User: A histidine juts from the end of a helix on my target, a bacterial DUF86 domain-containing protein. What does the site around it ask of a 68-residue minibinder?

Target: MNPDIVLNKIEVIRRCLSRIEEEYANDDRNLQNFTKQDSIILNLQRCCEASIDLAMHAVSELQVGVPQTSRDAFDILLSQGIIDEKLAGNMKAMVGFRNIAAHDYQAVQLEILKAILNKHLADFIAFTNALKKFASS

Starting binder: PSPRERLEALKVVFDAVTDMAPDLPWDEEQKEAYRKFKRYEGEGEYSKARAQLIKIMNSLFTKVLVNN

Predicted structure:
């Protein structure tokens, strides 16, 4: 696998996470500030898009099939043992949530956003580490 | 955009979301919300129909991201 492409996509994910962490600052009260909430959601969308791009690239290098959807890409990475079942499920769920946020910001349920910020930003890090390990093996 | 147009756009999102988890079984509340969506859509109550689809999607995400 071409490591420069993987590292570039990982850097995009890390920059998006850094911007989320700067705005969120481990304080749910920052979500009451709509400018910060907009920035957090925008960067979460970008983080999900970069994760999809990374997954699609990795699957194309494996030559084990052509993914038709982002779901297919994460499922192929799972079937190849690159990510585990919990990580694949969480990544797919966050991508699904991003689809709602992209379509209708008013439909975003704050409890779900809080759970992502408190529990699931680490899943993006775990995903980048798994793909970095795979690319350097 | 009209209420009907907003519903039609959301249906595209709903299809994509359910494709992400095709094997996740729906509970009775989600099944009822889907029946209400179909009824409200047929009655021309597009805002109410849209709210039911949002309810289903948020229930799915709560099960995976909040309760897990």
């Amino acid at each position: 696998m071409n490591p420069d492409i993987v590292l570039n996509k990982i850097e995009v994910i890390r920059r998006c996470l850094s911007r989320i962490e700067e705005e969120y600052a481990n304080d749910d009260r920052n979500l009451q500030n709509f400018t910060k909430q907009d920035s957090i959601i925008l960067n979460l969308q970008r983080c999900c898009e970069a994760s999809i791009d990374l997954a699609m690239h990795a699957v194309s290098e494996l030559q084990v099939g052509v993914p038709q959807t982002s779901r297919d890409a994460f499922d192929i990475l799972l079937s190849q043992g690159i990510i585990d079942e919990k990580l694949a499920g969480n990544m797919k769920a966050m991508v699904g949530f991003r689809n709602i946020a992209a379509h209708d910001y008013q439909a975003v349920q704050l409890e779900i956003l809080k759970a992502i910020l408190n529990k699931h930003l680490a899943d993006f890090i775990a995903f980048t580490n798994a793909l970095k390990k795979f690319a350097s093996s | 955009p009209s209420p009907r147009e907003r519903l039609e756009a959301l249906k595209v999102v709903f299809d994509a979301v359910t494709d992400m988890a095709p094997d996740l079984p729906w509970d009775e509340e989600q099944k009822e919300a889907y029946r209400k969506f179909k009824r409200y859509e047929g009655e021309g109550e597009y805002s109410k129909a849209r709210a039911q689809l949002i309810k289903i999607m948020n229930s799915l995400f709560t099960k995976v991201l909040v309760n897990n």

Advisor: The binder meets it with helices 1 and 3. Every structure and outcome here is computed rather than measured, so real binding may differ. Each design changes the baseline, the best binder so far, and only improvements carry forward.

User: Binder M20, in helix 1, rests against target R71, K92 and V95. Can M20L out-bind the start in the predictions?

Advisor: Yes, it can, and it becomes the baseline. Leucine keeps R71 and K92; its less flexible side chain may settle more readily against their aliphatic stems.

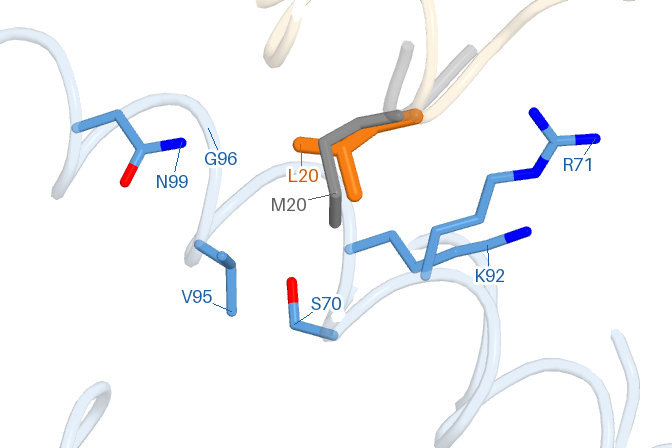
M20L beside target R71, K92 and V95, with the old side chain gray, the new orange and target residues blue. In every panel, a dashed line is a polar contact in that particular model; the text follows the consensus of the predictions, so the two can differ.

User: Binder D19 pairs with target R71, while F61 in helix 3 covers target G96, F97, I100 and I112. Is D19T/F61Y predicted to bind more strongly?

Advisor: No, it appears weaker. The binder shifts, putting T19 on target A93 and Y61 on target A107. The lost charge or the added hydroxyl could be responsible.

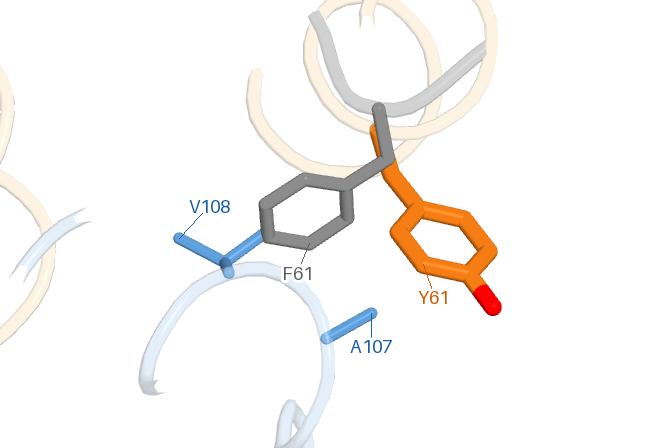
F61Y near target A107 and V108, with the old binder laid onto the new pose.

User: Binder R6 grazes target H103, and L65 nestles among target A93, M94, I116 and H120. How does R6M/L65Q alter recognition?

Advisor: Predicted recognition worsens sharply, with no reliable placement. Burying a polar amide in that largely nonpolar pocket is a plausible cause.

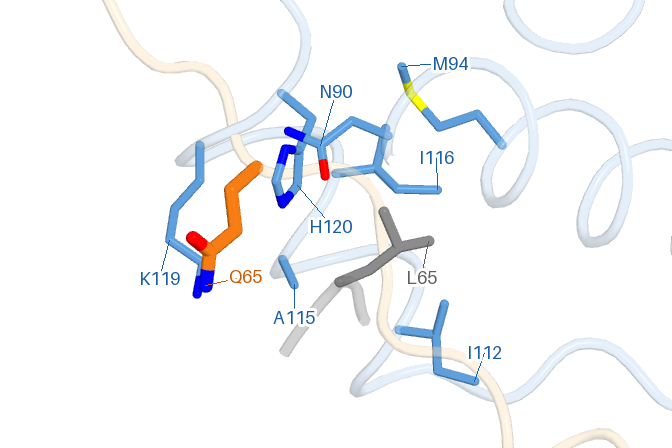
L65Q near target M94, I116 and H120, laid onto the earlier pose.

User: Binder N58 touches target Q109 and I112; V66 touches target E111, I112 and A115. Can N58F/V66F be expected to out-bind the baseline?

Advisor: No, it falls short. F58 keeps its neighbours, but F66 retains only A115, suggesting that a ring fits poorly there.

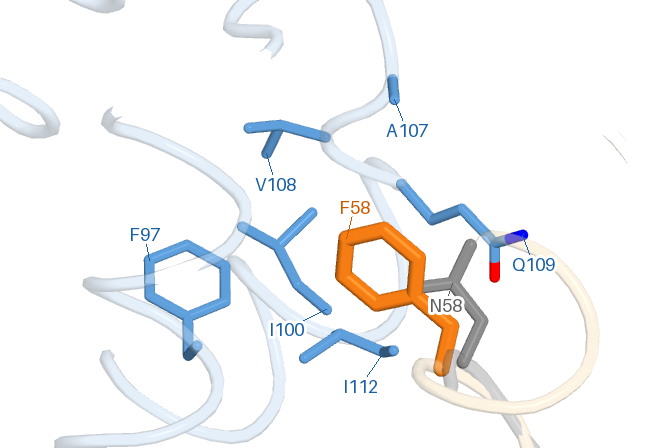
N58F beside target Q109 and I112.

User: Binder L65 and V66 also hydrogen-bond to target K119 through their backbones. Is L65M/V66A predicted to bind more strongly?

Advisor: No, it appears far weaker, and its position is uncertain. Losing both branched side chains may loosen the end of helix 3.

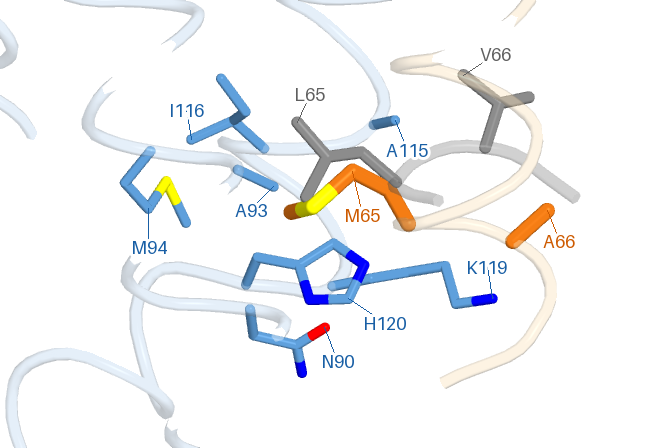
L65M/V66A among target M94, A115, I116 and K119.

User: Binder M57, in helix 3, leans on target I100. What does M57I do to recognition?

Advisor: Predicted recognition is essentially unchanged, so M57 stays. Isoleucine also reaches I100, which seems to accept either hydrophobic partner.

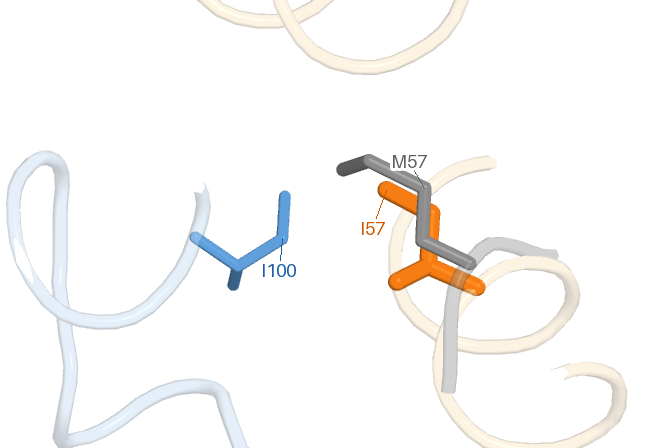
M57I beside target I100.

User: Binder F61 spreads over the patch around target G96 and F97. Can F61G out-bind the baseline, as modelled?

Advisor: No, it ties. Glycine merely brushes target I112, while binder R50 gains a hydrogen bond to target H103. The ring may contribute less than its contacts suggest.

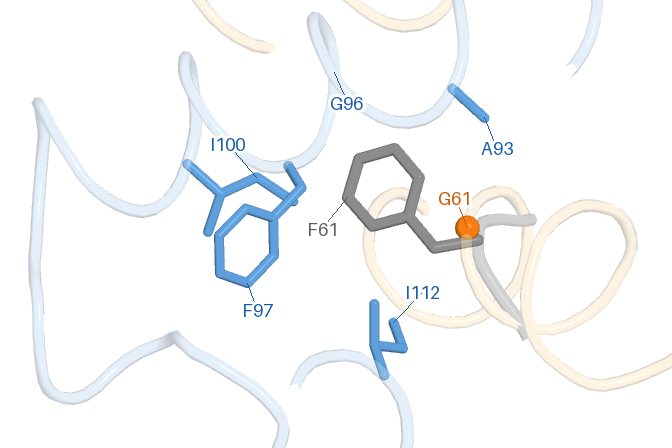
F61G opposite target G96, F97, I100 and I112.

User: Binder A16, in helix 1, just reaches target N99, and N58 lies against target Q109 and I112. Is stronger binding predicted for A16Y/N58G?

Advisor: No, it looks much weaker, without a dependable pose. Tyrosine may crowd the interface, or glycine may destabilise helix 3.

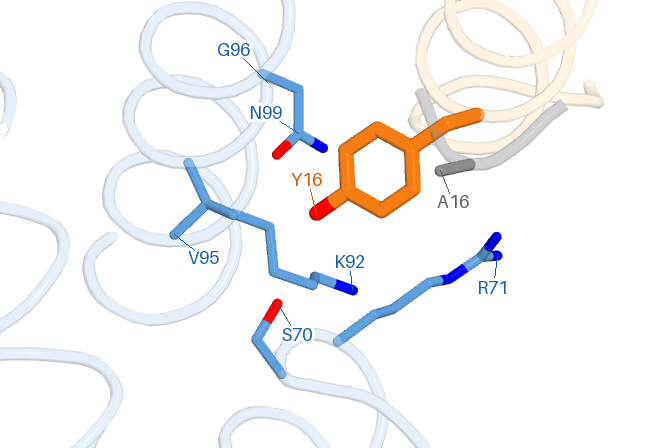
A16Y near target R71, V95 and N99.

User: Binder L20 contacts target R71 and K92, and L65 fills the pocket by target M94. How does L20P/L65M affect recognition?

Advisor: Modelled recognition deteriorates greatly, leaving no clear binding mode. Proline could distort helix 1, though L65M now appears in two poor designs, never alone.

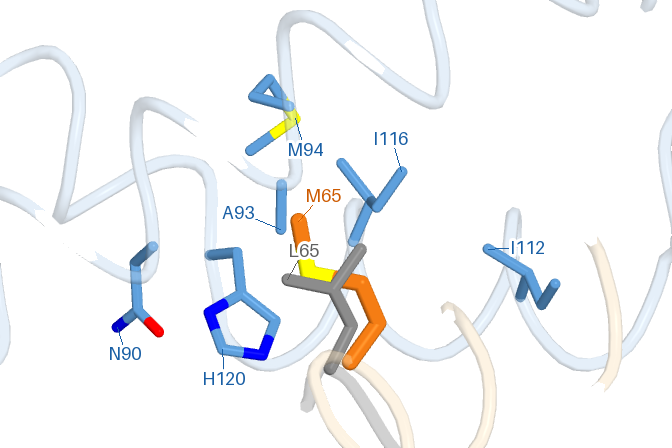
L65M among target A93, M94, I116 and H120.

User: Binder R6 skims target H103, as T62 in helix 3 does target I112. Can R6H/T62K beat the baseline's predicted binding?

Advisor: No, it ties. H6 remains marginal, while K62 meets I112 and forms a salt bridge with target E111. Water probably competes with that pairing, limiting its value.

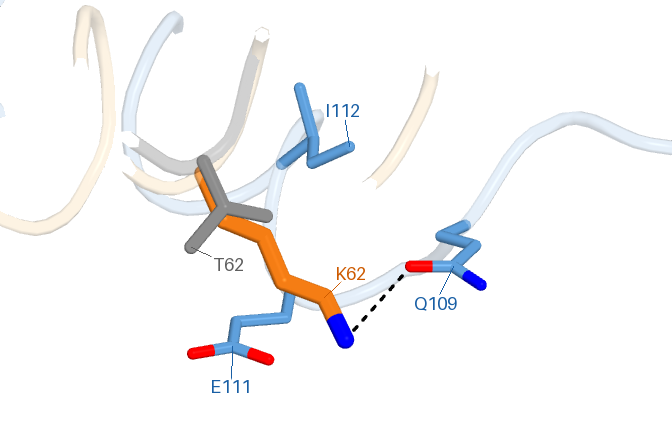
T62K beside target E111 and I112.

User: Binder L20 lies along target R71 and K92, and L65 against target I116 and H120. Is L20A/L65S expected to bind more tightly?

Advisor: No, it appears far weaker and cannot be placed with confidence. Shrinking both leucines likely gives up too much buried hydrophobic surface.

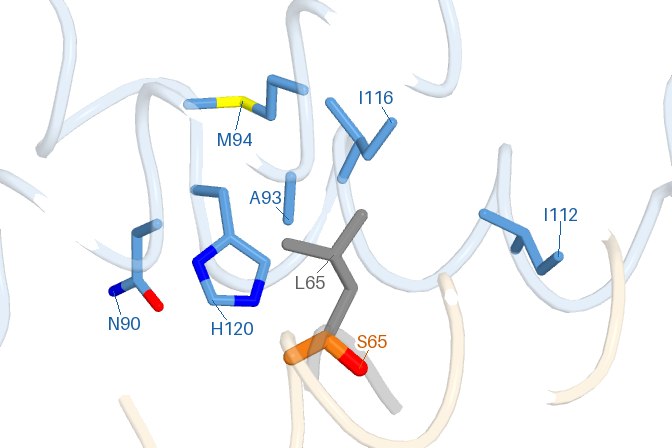
L65S near target M94, I116 and H120, laid onto the earlier pose.

User: Binder A9, in helix 1, scarcely meets target H103; V64, in helix 3, sits on target A93. How does A9F/V64K alter recognition?

Advisor: It worsens in the prediction. F9 reaches H103 and K64 adds target G89 and N90, but binder L10 loses H103 and D19 loses its salt bridge. New contacts may be displacing better ones.

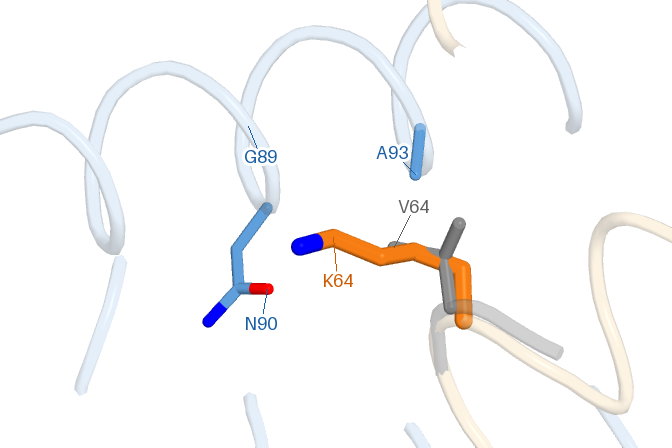
V64K beside target G89, N90 and A93.

User: Binder F61 covers target F97 and I100, a helical turn from L65 on target M94. Can F61M/L65Y out-bind the baseline in the predictions?

Advisor: No, it falls short. M61 trades I100 for target A93, and Y65 hydrogen-bonds to the backbone of target N90 and M94. Binder V66 loses target I112 and A115, perhaps levered away by tyrosine's bulk.

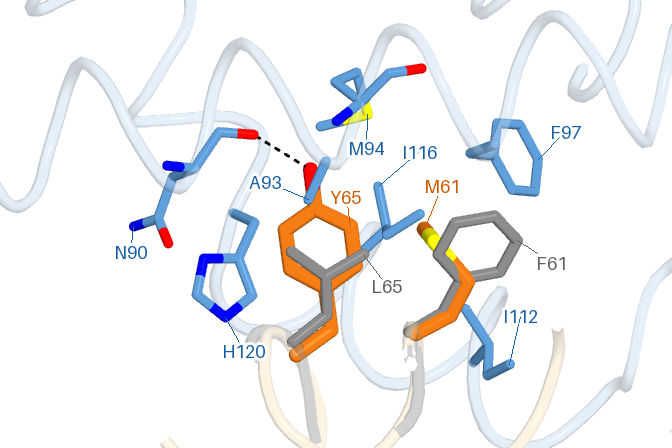
F61M/L65Y among target N90, A93, M94 and F97.

User: Binder R50, in helix 3, forms a salt bridge with target D104, and V64 touches target A93. Is R50L/V64S predicted to bind more strongly?

Advisor: No, it appears much weaker, with no trustworthy pose. Removing a charge pair and a nonpolar contact may unfasten helix 3 at widely separated points.

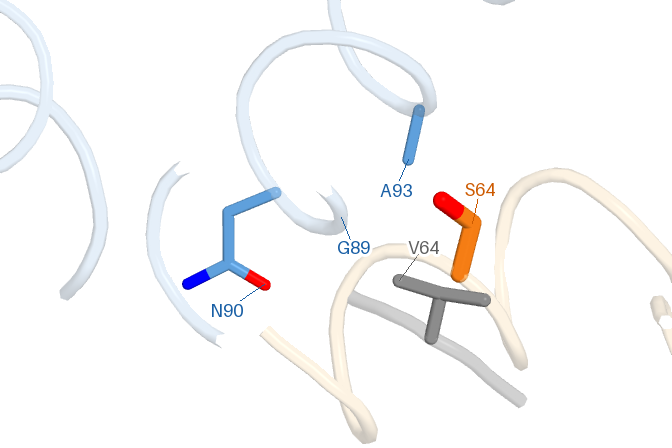
V64S near target G89, N90 and A93, laid onto the earlier pose.

User: Binder V66 tucks against target E111, I112 and A115. How does V66M alone affect recognition?

Advisor: Computed recognition worsens. Methionine keeps the backbone hydrogen bond to target K119 but loses the side-chain packing. As with phenylalanine, a larger residue seems to fit less snugly than valine.

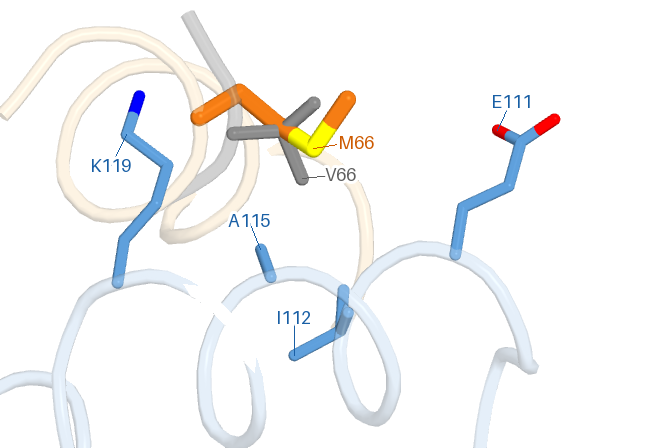
V66M beside target E111, I112, A115 and K119.

User: Binder L10, in helix 1, rests on target H103, and F61 on target G96, F97, I100 and I112. Can L10M/F61L be expected to out-bind the baseline?

Advisor: Yes, by a wide margin, and both changes carry forward. M10 keeps H103, and L61 exchanges I100 for target A93. Binder V13 now reaches I100, and N58 hydrogen-bonds to the backbone of target Q109. The helices may seat better, though neither change can be credited alone.

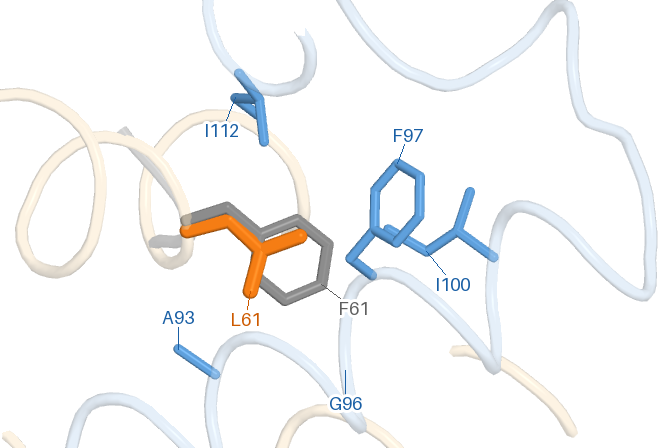
F61L opposite target A93, G96, F97 and I112.

User: Binder R50 still pairs with target D104. Is R50D predicted to bind more strongly?

Advisor: No, it appears far weaker. Aspartate puts a negative charge beside D104, probably turning attraction into repulsion. This single change also suggests that losing arginine contributes to the R50L/V64S result.

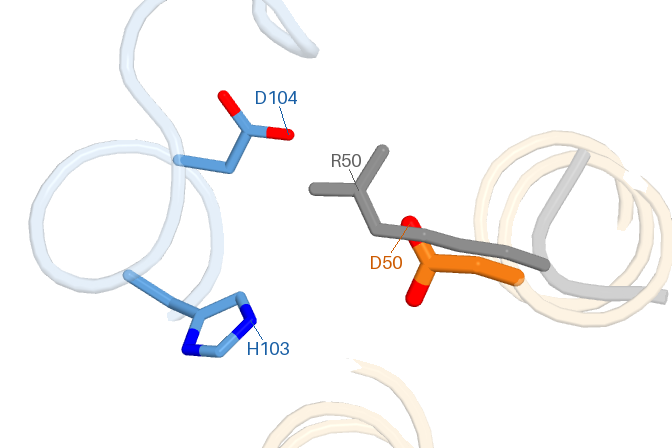
R50D beside target H103 and D104.

User: Binder A16 has slight contact with target N99, and P22, in the loop after helix 1, lies against target R71. How does A16Q/P22A alter recognition?

Advisor: Predicted recognition improves, making this the baseline. Q16 hydrogen-bonds to N99, A22 largely releases R71, and binder D23 gains a salt bridge with target K92. The amide pairing, a freer loop or both could help.

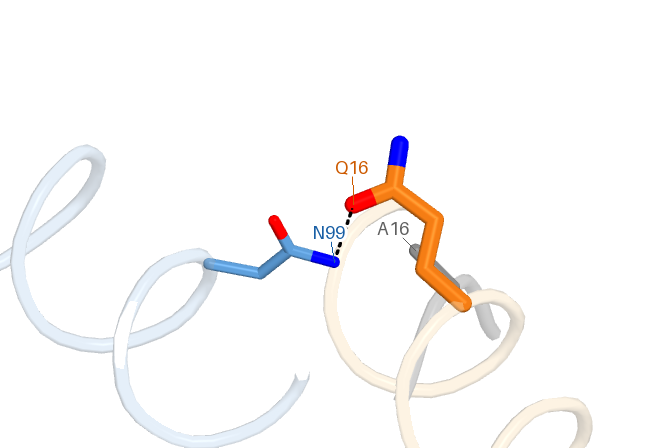
A16Q beside target N99.

User: Binder D19, in helix 1, holds target R71 in a salt bridge. Can D19E out-bind the baseline, as modelled?

Advisor: No, it ties, so D19 stays. Glutamate touches target T69 and R71, with a backbone hydrogen bond to R71 replacing the salt bridge, apparently an even trade.

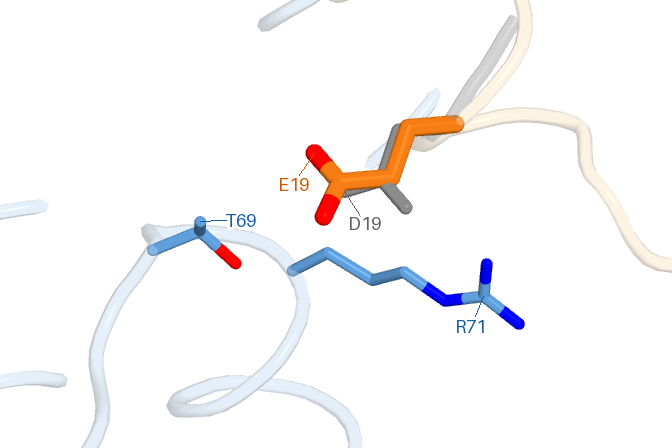
D19E beside target T69 and R71.

User: Which design ranks highest overall?

Advisor: The one carrying L10M/A16Q/M20L/P22A/F61L, predicted to bind far better than the start, with a confidently modelled interface.

Its sequence: PSPRERLEAMKVVFDQVTDLAADLPWDEEQKEAYRKFKRYEGEGEYSKARAQLIKIMNSLLTKVLVNN

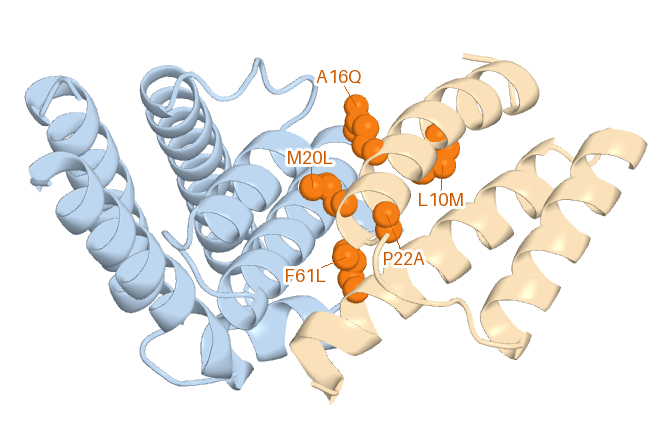
The final complex, with the target pale blue, the binder pale orange and side chains that differ from the start as orange spheres.

User: What does this target want from a binder?

Advisor: The predictions favor a nonpolar core with matched polar partners around it. On binder helix 3, that means positively charged R50 opposite target D104, compact V66 against target I112 and A115, and L65 in the pocket by target M94 and I116. Every design replacing L65 fares worse, although each includes another change. Binder position 57 accepts methionine or isoleucine, and 61 needs no ring: leucine does well there alongside M10.

On binder helix 1, they favor M10 against target H103, an acidic residue at 19 and leucine at 20 by target R71, and Q16 facing target N99, with A22 in the following loop. They disfavor negative charge at binder position 50, larger side chains at 66 and, on paired evidence only, polar residues at 64 or 65. Extra contacts alone do not ensure better predicted binding, especially when they cost existing ones.